# A minibinder against an archaeal HTH cro/C1-type protein

The binder covers a mostly helical surface of its target, an archaeal HTH cro/C1-type domain-containing protein. Aromatic side chains sit on this surface among acidic and basic ones, with a loop along one edge. All structures and binding outcomes here are computed, and none comes from an experiment.

Target sequence: MSASNSEDATTLIRRSLERELGLLEMKKRLTQEQIKEFERQYGMDSTEFIKRFEAGKLGDSQDCFEWWGLLRGLGAIEKEIKKARAVLFS

Starting binder, 87 residues: SITERFRKLLTKEERRIVRKALRAAEEAYREGASLEEMVERVEEVLEELPIATQQAISYMISEIVENSANAEEAKERIIELLKELLR

In silico complex, binder last:
């Protein structure tokens, strides 16, 4: 018995998206762990850090740019997770 | 600009990887690839970077895609971003 090509393609797309969602969630967790380490190390929450850094009120050290990159990357990851979930669970 | 502040801190190895990403973007552009294909090729190269650096540049790319009028403009601006990071 052959399955519908449309249903087979839909199933393949769903499984691919579920795999991608899992990878995104793992990357989110790793990113959050690294952010927490910066917060502990510098005694500043990330909300305050990003406001001061983007306003140019903190120095341009390697740690600051790494922290900023992680925060902006986390935002992008969360947007992608939201989109994937909207498709999978609509 | 955040881009100008960021490029001054790229290491020699990070600059090598960004240059590789620029070449991938330029080749995709020359081939007439879609915006989605160009971004995919660029992001694949950027995975060689330390995660914070990769995520910073990926954020800059996503901002370009979101704020460009069309795919052609976005492609050109991605190439310009990568060139600026290498100045």
């Amino acid at each position: 018995m052959s399955a519908s090509n449309s249903e087979d393609a839909t199933t393949l797309i769903r499984r691919s998206l579920e795999r991608e969602l899992g990878l995104l969630e793992m990357k989110k967790r790793l990113t959050q762990e690294q952010i927490k380490e910066f917060e502990r190390q510098y005694g500043m929450d990330s909300t305050e850090f990003i406001k001061r850094f983007e306003a140019g009120k903190l120095g341009d050290s390697q740690d600051c740019f790494e922290w900023w990159g992680l925060l902006r990357g986390l935002g992008a990851i969360e947007k992608e997770i939201k989109k994937a979930r909207a498709v999978l669970f609509s | 600009s955040i881009t100008e502040r960021f490029r001054k801190l790229l290491t020699k190895e990070e600059r090598r990887i960004v240059r590789k990403a620029l070449r991938a973007a330029e080749e995709a552009y020359r081939e007439g690839a879609s915006l989605e294909e160009m971004v995919e090729r660029v992001e694949e190269v950027l995975e060689e970077l330390p995660i914070a650096t990769q995520q910073a540049i990926s954020y800059m790319i996503s901002e370009i895609v979101e704020n460009s009028a069309n795919a052609e403009e976005a492609k050109e601006r991605i190439i310009e971003l990568l060139k600026e990071l290498l100045r």

Helix 1 of the binder lies against target F53, D60, F65 and W68. Helix 4 also meets target W68, and reaches K27, T31, E66, L70, R72, G73 and K79. Each mutant is made from the working design, the best one so far, and compared with it.

## E36->D

E36->D is predicted to be harmless, with no gain either. The position is in binder helix 3, and neither glutamate nor the shorter aspartate makes a lasting contact with the target. The working design keeps E36.

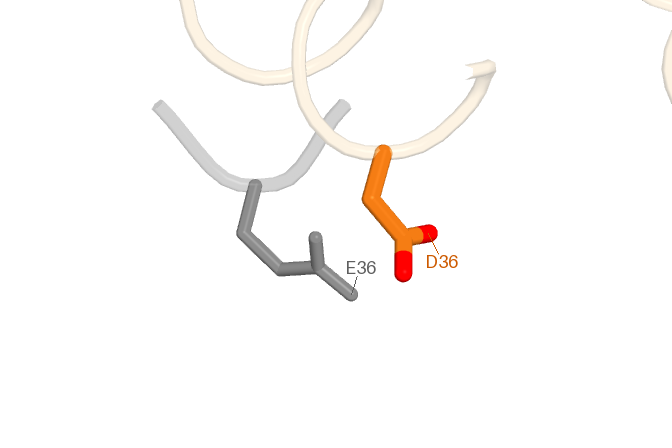
Binder E36->D, with no target residue near enough to draw; close-ups show the old side chain in gray, the new one in orange and target residues in blue. In every panel, a dashed line is a polar contact in that particular model; some don't hold up in repeat predictions, and the text doesn't count them.

## R5->Y

Computed binding goes down sharply with R5->Y. In binder helix 1, R5 forms a salt bridge with target D60, hydrogen-bonds to the backbone of F53, and rests against F53, D60 and F65. The tyrosine mutant cannot be placed reliably on the target. An aromatic ring might suit the phenylalanines, but it offers the aspartate no positive charge. R5 stays.

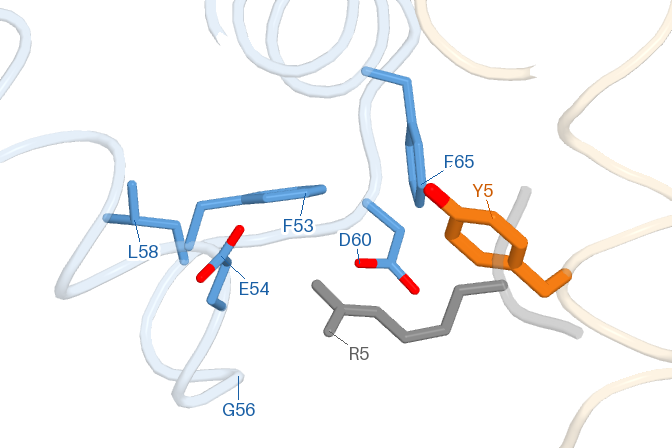
Binder R5->Y, superimposed on the working design's pose, with target F53, D60 and F65.

## Y59->E

Y59->E is predicted to be very harmful. Y59, in binder helix 4, lies against target W68 and R72, while the mutant has no dependable binding pose. Glutamate could in principle pair with the arginine, so the result suggests that the broad aromatic face matters more here than an opposite charge. The change is dropped.

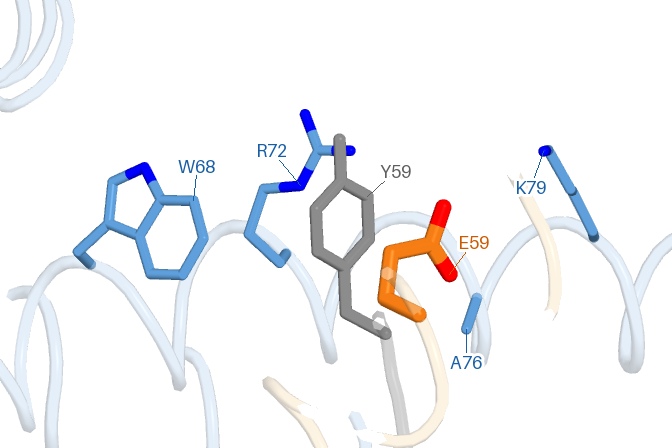
Binder Y59->E near target W68, R72 and K79.

## F6->M

With F6->M, computed binding stays about level. Methionine takes over the phenylalanine's contact between binder helix 1 and target F65, and binder L9 now also touches target D60. A flexible hydrophobic chain apparently serves as well as the ring, but the working design retains F6.

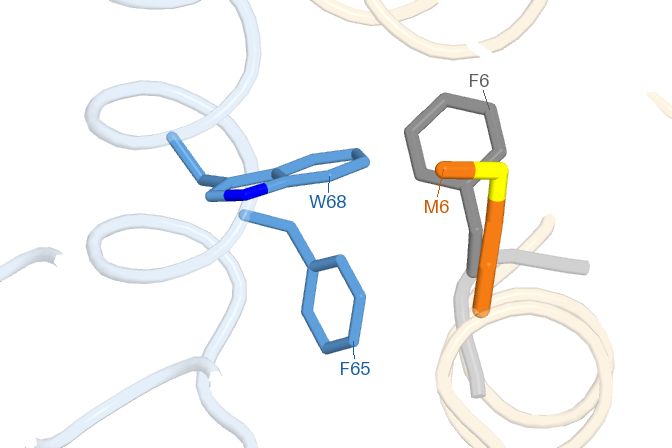
Binder F6->M beside target F65 and W68.

## I51->V

The change I51->V is predicted to be harmless, though no better. I51, in binder helix 4, leans on target K27, whereas the shorter valine only grazes target L70. Some hydrophobic bulk therefore seems dispensable here. Isoleucine is kept.

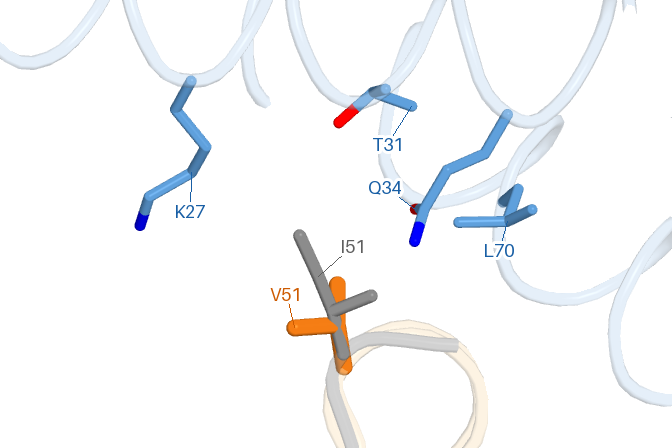
Binder I51->V with target K27, T31, Q34 and L70.

## I51->R

I51->R sends computed binding down. The isoleucine's contact with target K27 gives way to a complex whose arrangement is uncertain. Arginine would bring a long, positive side chain close to that lysine, which may explain why it fares worse than the compact, neutral valine. It is not adopted.

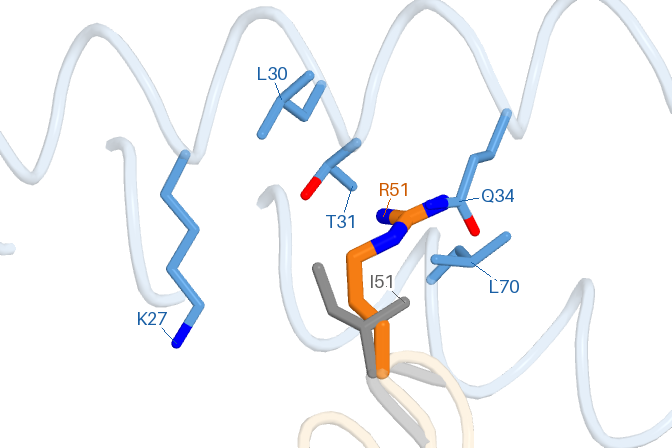
Binder I51->R, overlaid on the working design's pose, near target K27, L30 and L70.

## R5->Q

R5->Q is predicted to be strongly harmful, and no trustworthy pose emerges. Glutamine can donate hydrogen bonds, but it is shorter than arginine and neutral. It cannot replace the salt bridge to target D60 and may fall short of the F53 backbone. The arginine remains.

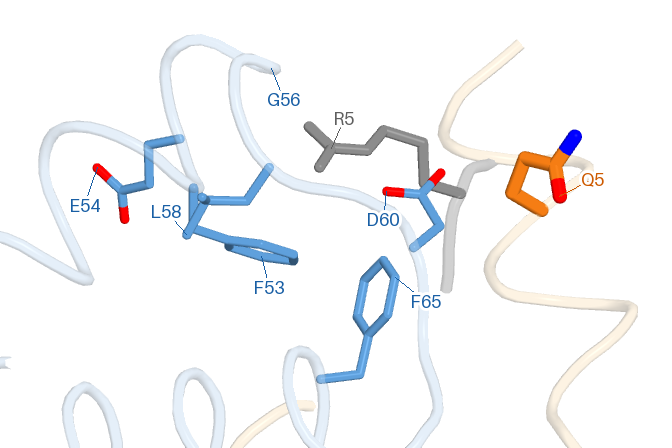
Binder R5->Q, superimposed on the working design's pose, among target F53, D60 and F65.

## R5->K

Computed binding goes far down with R5->K, and the binder's placement is again unresolved. Lysine preserves the positive charge, so charge alone is evidently insufficient. Arginine's flat guanidinium group can donate hydrogen bonds in several directions, which probably lets it engage target D60 and the F53 backbone together. R5 is retained.

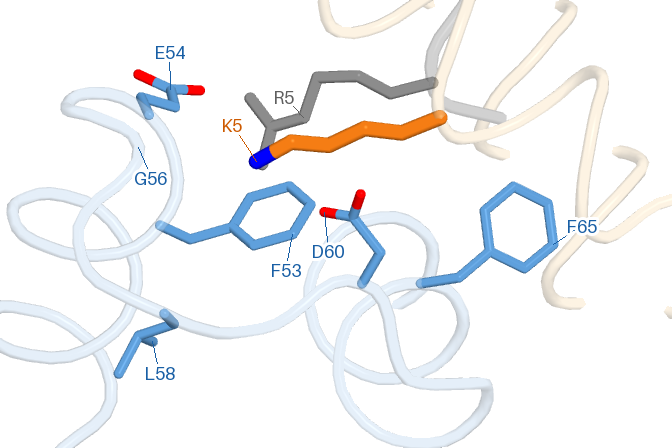
Binder R5->K with target F53, D60 and F65.

## F6->H

F6->H is predicted to be harmful. Histidine still touches target F65, as phenylalanine does, so the contacts alone do not explain the loss. Since methionine is tolerated and this more polar ring is not, the position seems to need hydrophobicity more than aromaticity. F6 stays.

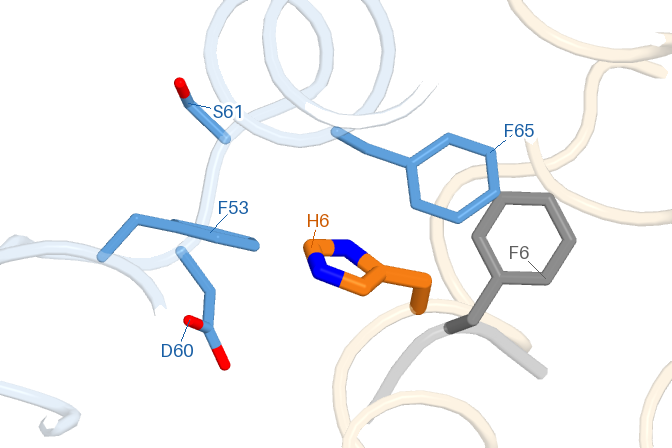
Binder F6->H near target F53, D60 and F65.

## L9->Q

With L9->Q, computed binding goes up. L9, in binder helix 1, rests against target F65. Glutamine preserves that contact and adds a hydrogen bond to the backbone of target D60. The gain plausibly comes from an amide tip that can satisfy a polar group in the loop, which leucine cannot do. This mutant becomes the working design.

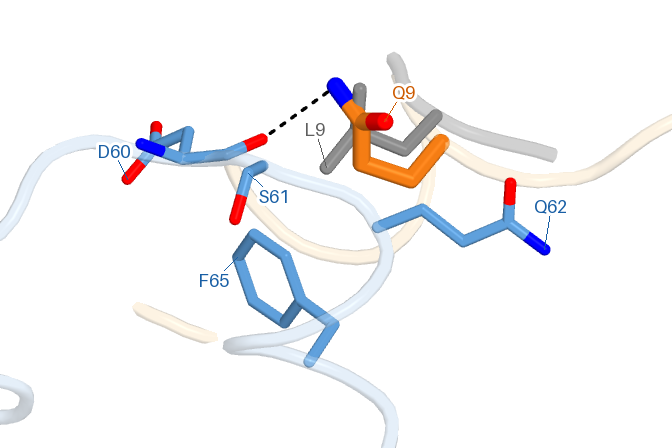
Binder L9->Q beside target D60, S61, Q62 and F65.

## R5->Q with Q9 in place

In the new working design, R5->Q is once more predicted to be very harmful. Arginine's links to target F53, D60 and F65 are as before, and the mutant has no reliable pose. The hydrogen bond from binder Q9 to the same loop apparently cannot compensate for losing them. The change is discarded.

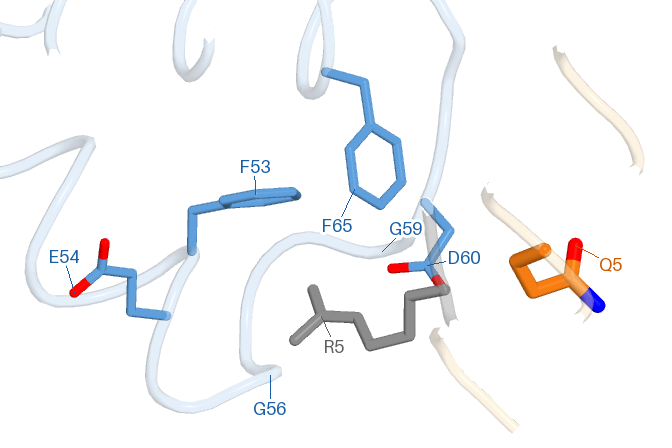
Binder R5->Q, overlaid on the pose of the Q9 design, with target F53, D60 and F65.

## A52->I

A52->I drives computed binding steeply down. The alanine, in binder helix 4, fits against target E66 and L70, but with isoleucine the prediction settles on no credible complex. A larger, branched side chain probably has no room where the helices approach this closely. A52 is kept.

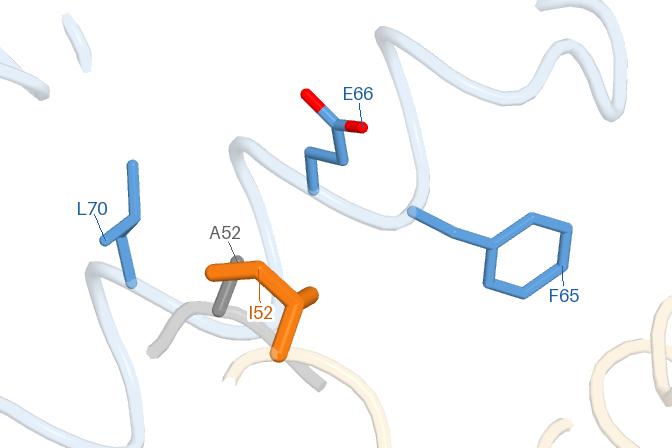
Binder A52->I facing target F65, E66 and L70.

## R5->P

The change R5->P is predicted to be severely harmful and leaves the pose in doubt. Like the other replacements, proline lacks the guanidinium that joins target D60 to the backbone of F53. It also has no backbone NH and may distort binder helix 1. The working design is unchanged.

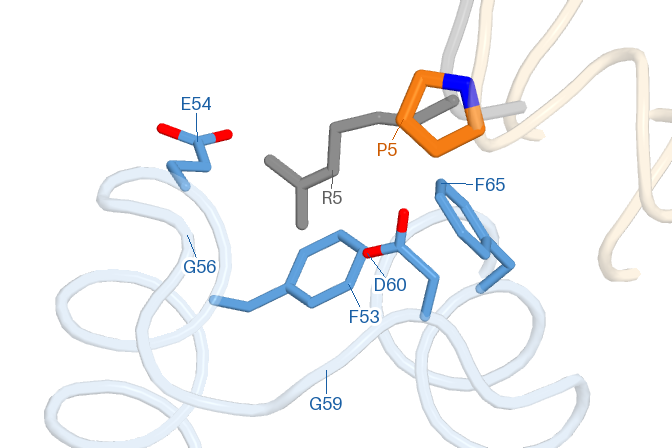
Binder R5->P, superimposed on the working design's pose, near target F53, D60 and F65.

## Q55->G

Computed binding goes up with Q55->G. In binder helix 4, Q55 touches target K27 and G73 and hydrogen-bonds to T31. Glycine gives up the K27 contact and the hydrogen bond, and only brushes target G69, R72 and G73, so the contacts do not explain the gain. One possibility is that removing the side chain lets the helix sit more comfortably against this glycine-bearing stretch. G55 joins Q9 in the working design.

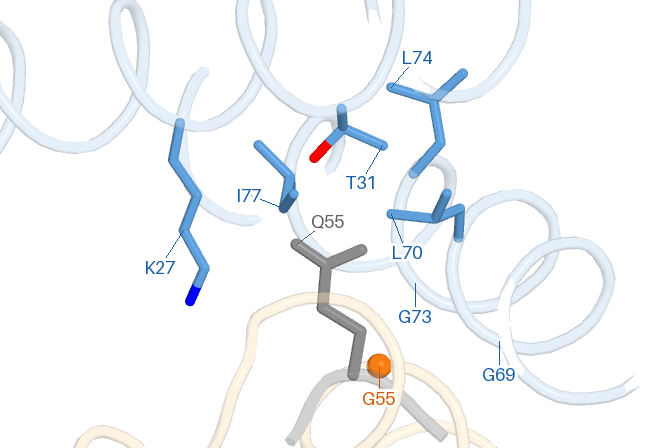
Binder Q55->G with target K27, T31, G69 and G73.

## A56->D

A56->D is predicted to be highly harmful. Like alanine, aspartate at this helix 4 position touches target W68, and it adds a hydrogen bond to the backbone of target G69. Binder I51 also picks up a contact with target I77.

Elsewhere, binder Q54 loses its hydrogen bond to target K27, binder M60 leaves target W68, and binder E66 loses its salt bridge to target K79. This pattern suggests that a larger, charged group in a tight spot shifts the whole helix. A56 stays.

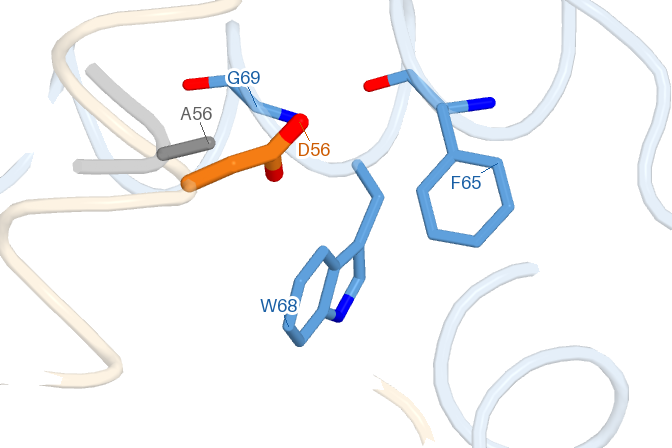
Binder A56->D against target F65, W68 and G69.

## E76->R

E76->R is predicted to be harmless, leaving computed binding about where it was. Neither side chain at this position in binder helix 5 holds a contact with the target, which fits the indifference to a charge reversal. The change is not carried forward.

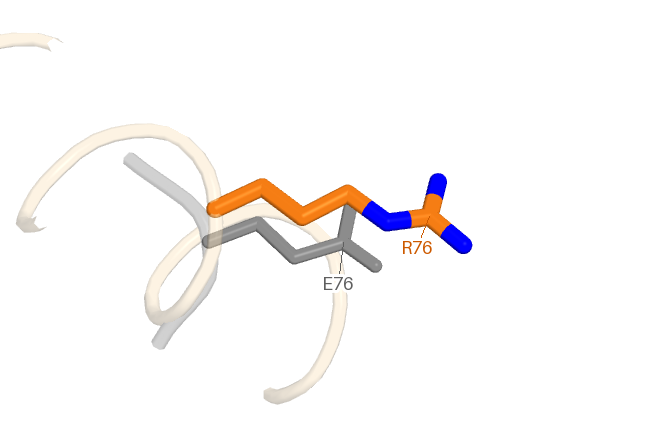
Binder E76->R, with no target residue within drawing range.

## The resulting design

The best design overall carries L9->Q and Q55->G. Its computed binding is far above that of the starting binder, and its interface is predicted with confidence.

Final sequence: SITERFRKQLTKEERRIVRKALRAAEEAYREGASLEEMVERVEEVLEELPIATQGAISYMISEIVENSANAEEAKERIIELLKELLR

Compared with the start, binder I2 extends its contacts to target F53 and E54, binder F6 to target W68, and binder I51 to target L30 and L70. These differences cannot be assigned to either change alone.

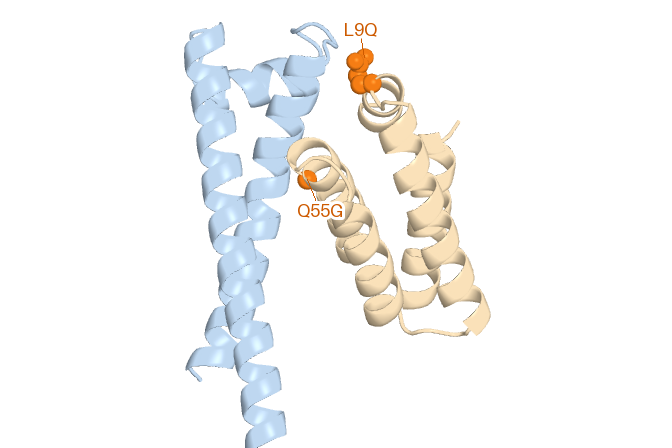
The whole final complex, with the target in pale blue, the binder in pale orange and the changed positions, 9 and 55, as orange spheres.

## What this target wants from a binder

At target F53 and the D60 loop, the predictions favor arginine at binder position 5. Tyrosine, glutamine, proline and even lysine all lower computed binding greatly. They also favor glutamine over leucine at position 9, where it reaches the loop backbone while still touching target F65.

Target F65 and W68 form the aromatic center of the site. The predictions favor a hydrophobic residue at binder position 6, either phenylalanine or methionine, and tyrosine over glutamate at position 59, against target W68 and R72. Binder I2 and M60 also cover W68, while binder Q54 and E66 make polar links to target K27 and K79, but none of these is varied.

Where helix 4 crosses the target, the predictions favor small side chains: alanine at binder positions 52 and 56, and glycine at 55. Position 51 accepts isoleucine or valine. The changes to avoid are branched bulk at 52, an acid at 56 or 59, a polar ring at 6, and arginine at 51 beside target K27. The changes at positions 36 and 76, away from the interface, make little predicted difference.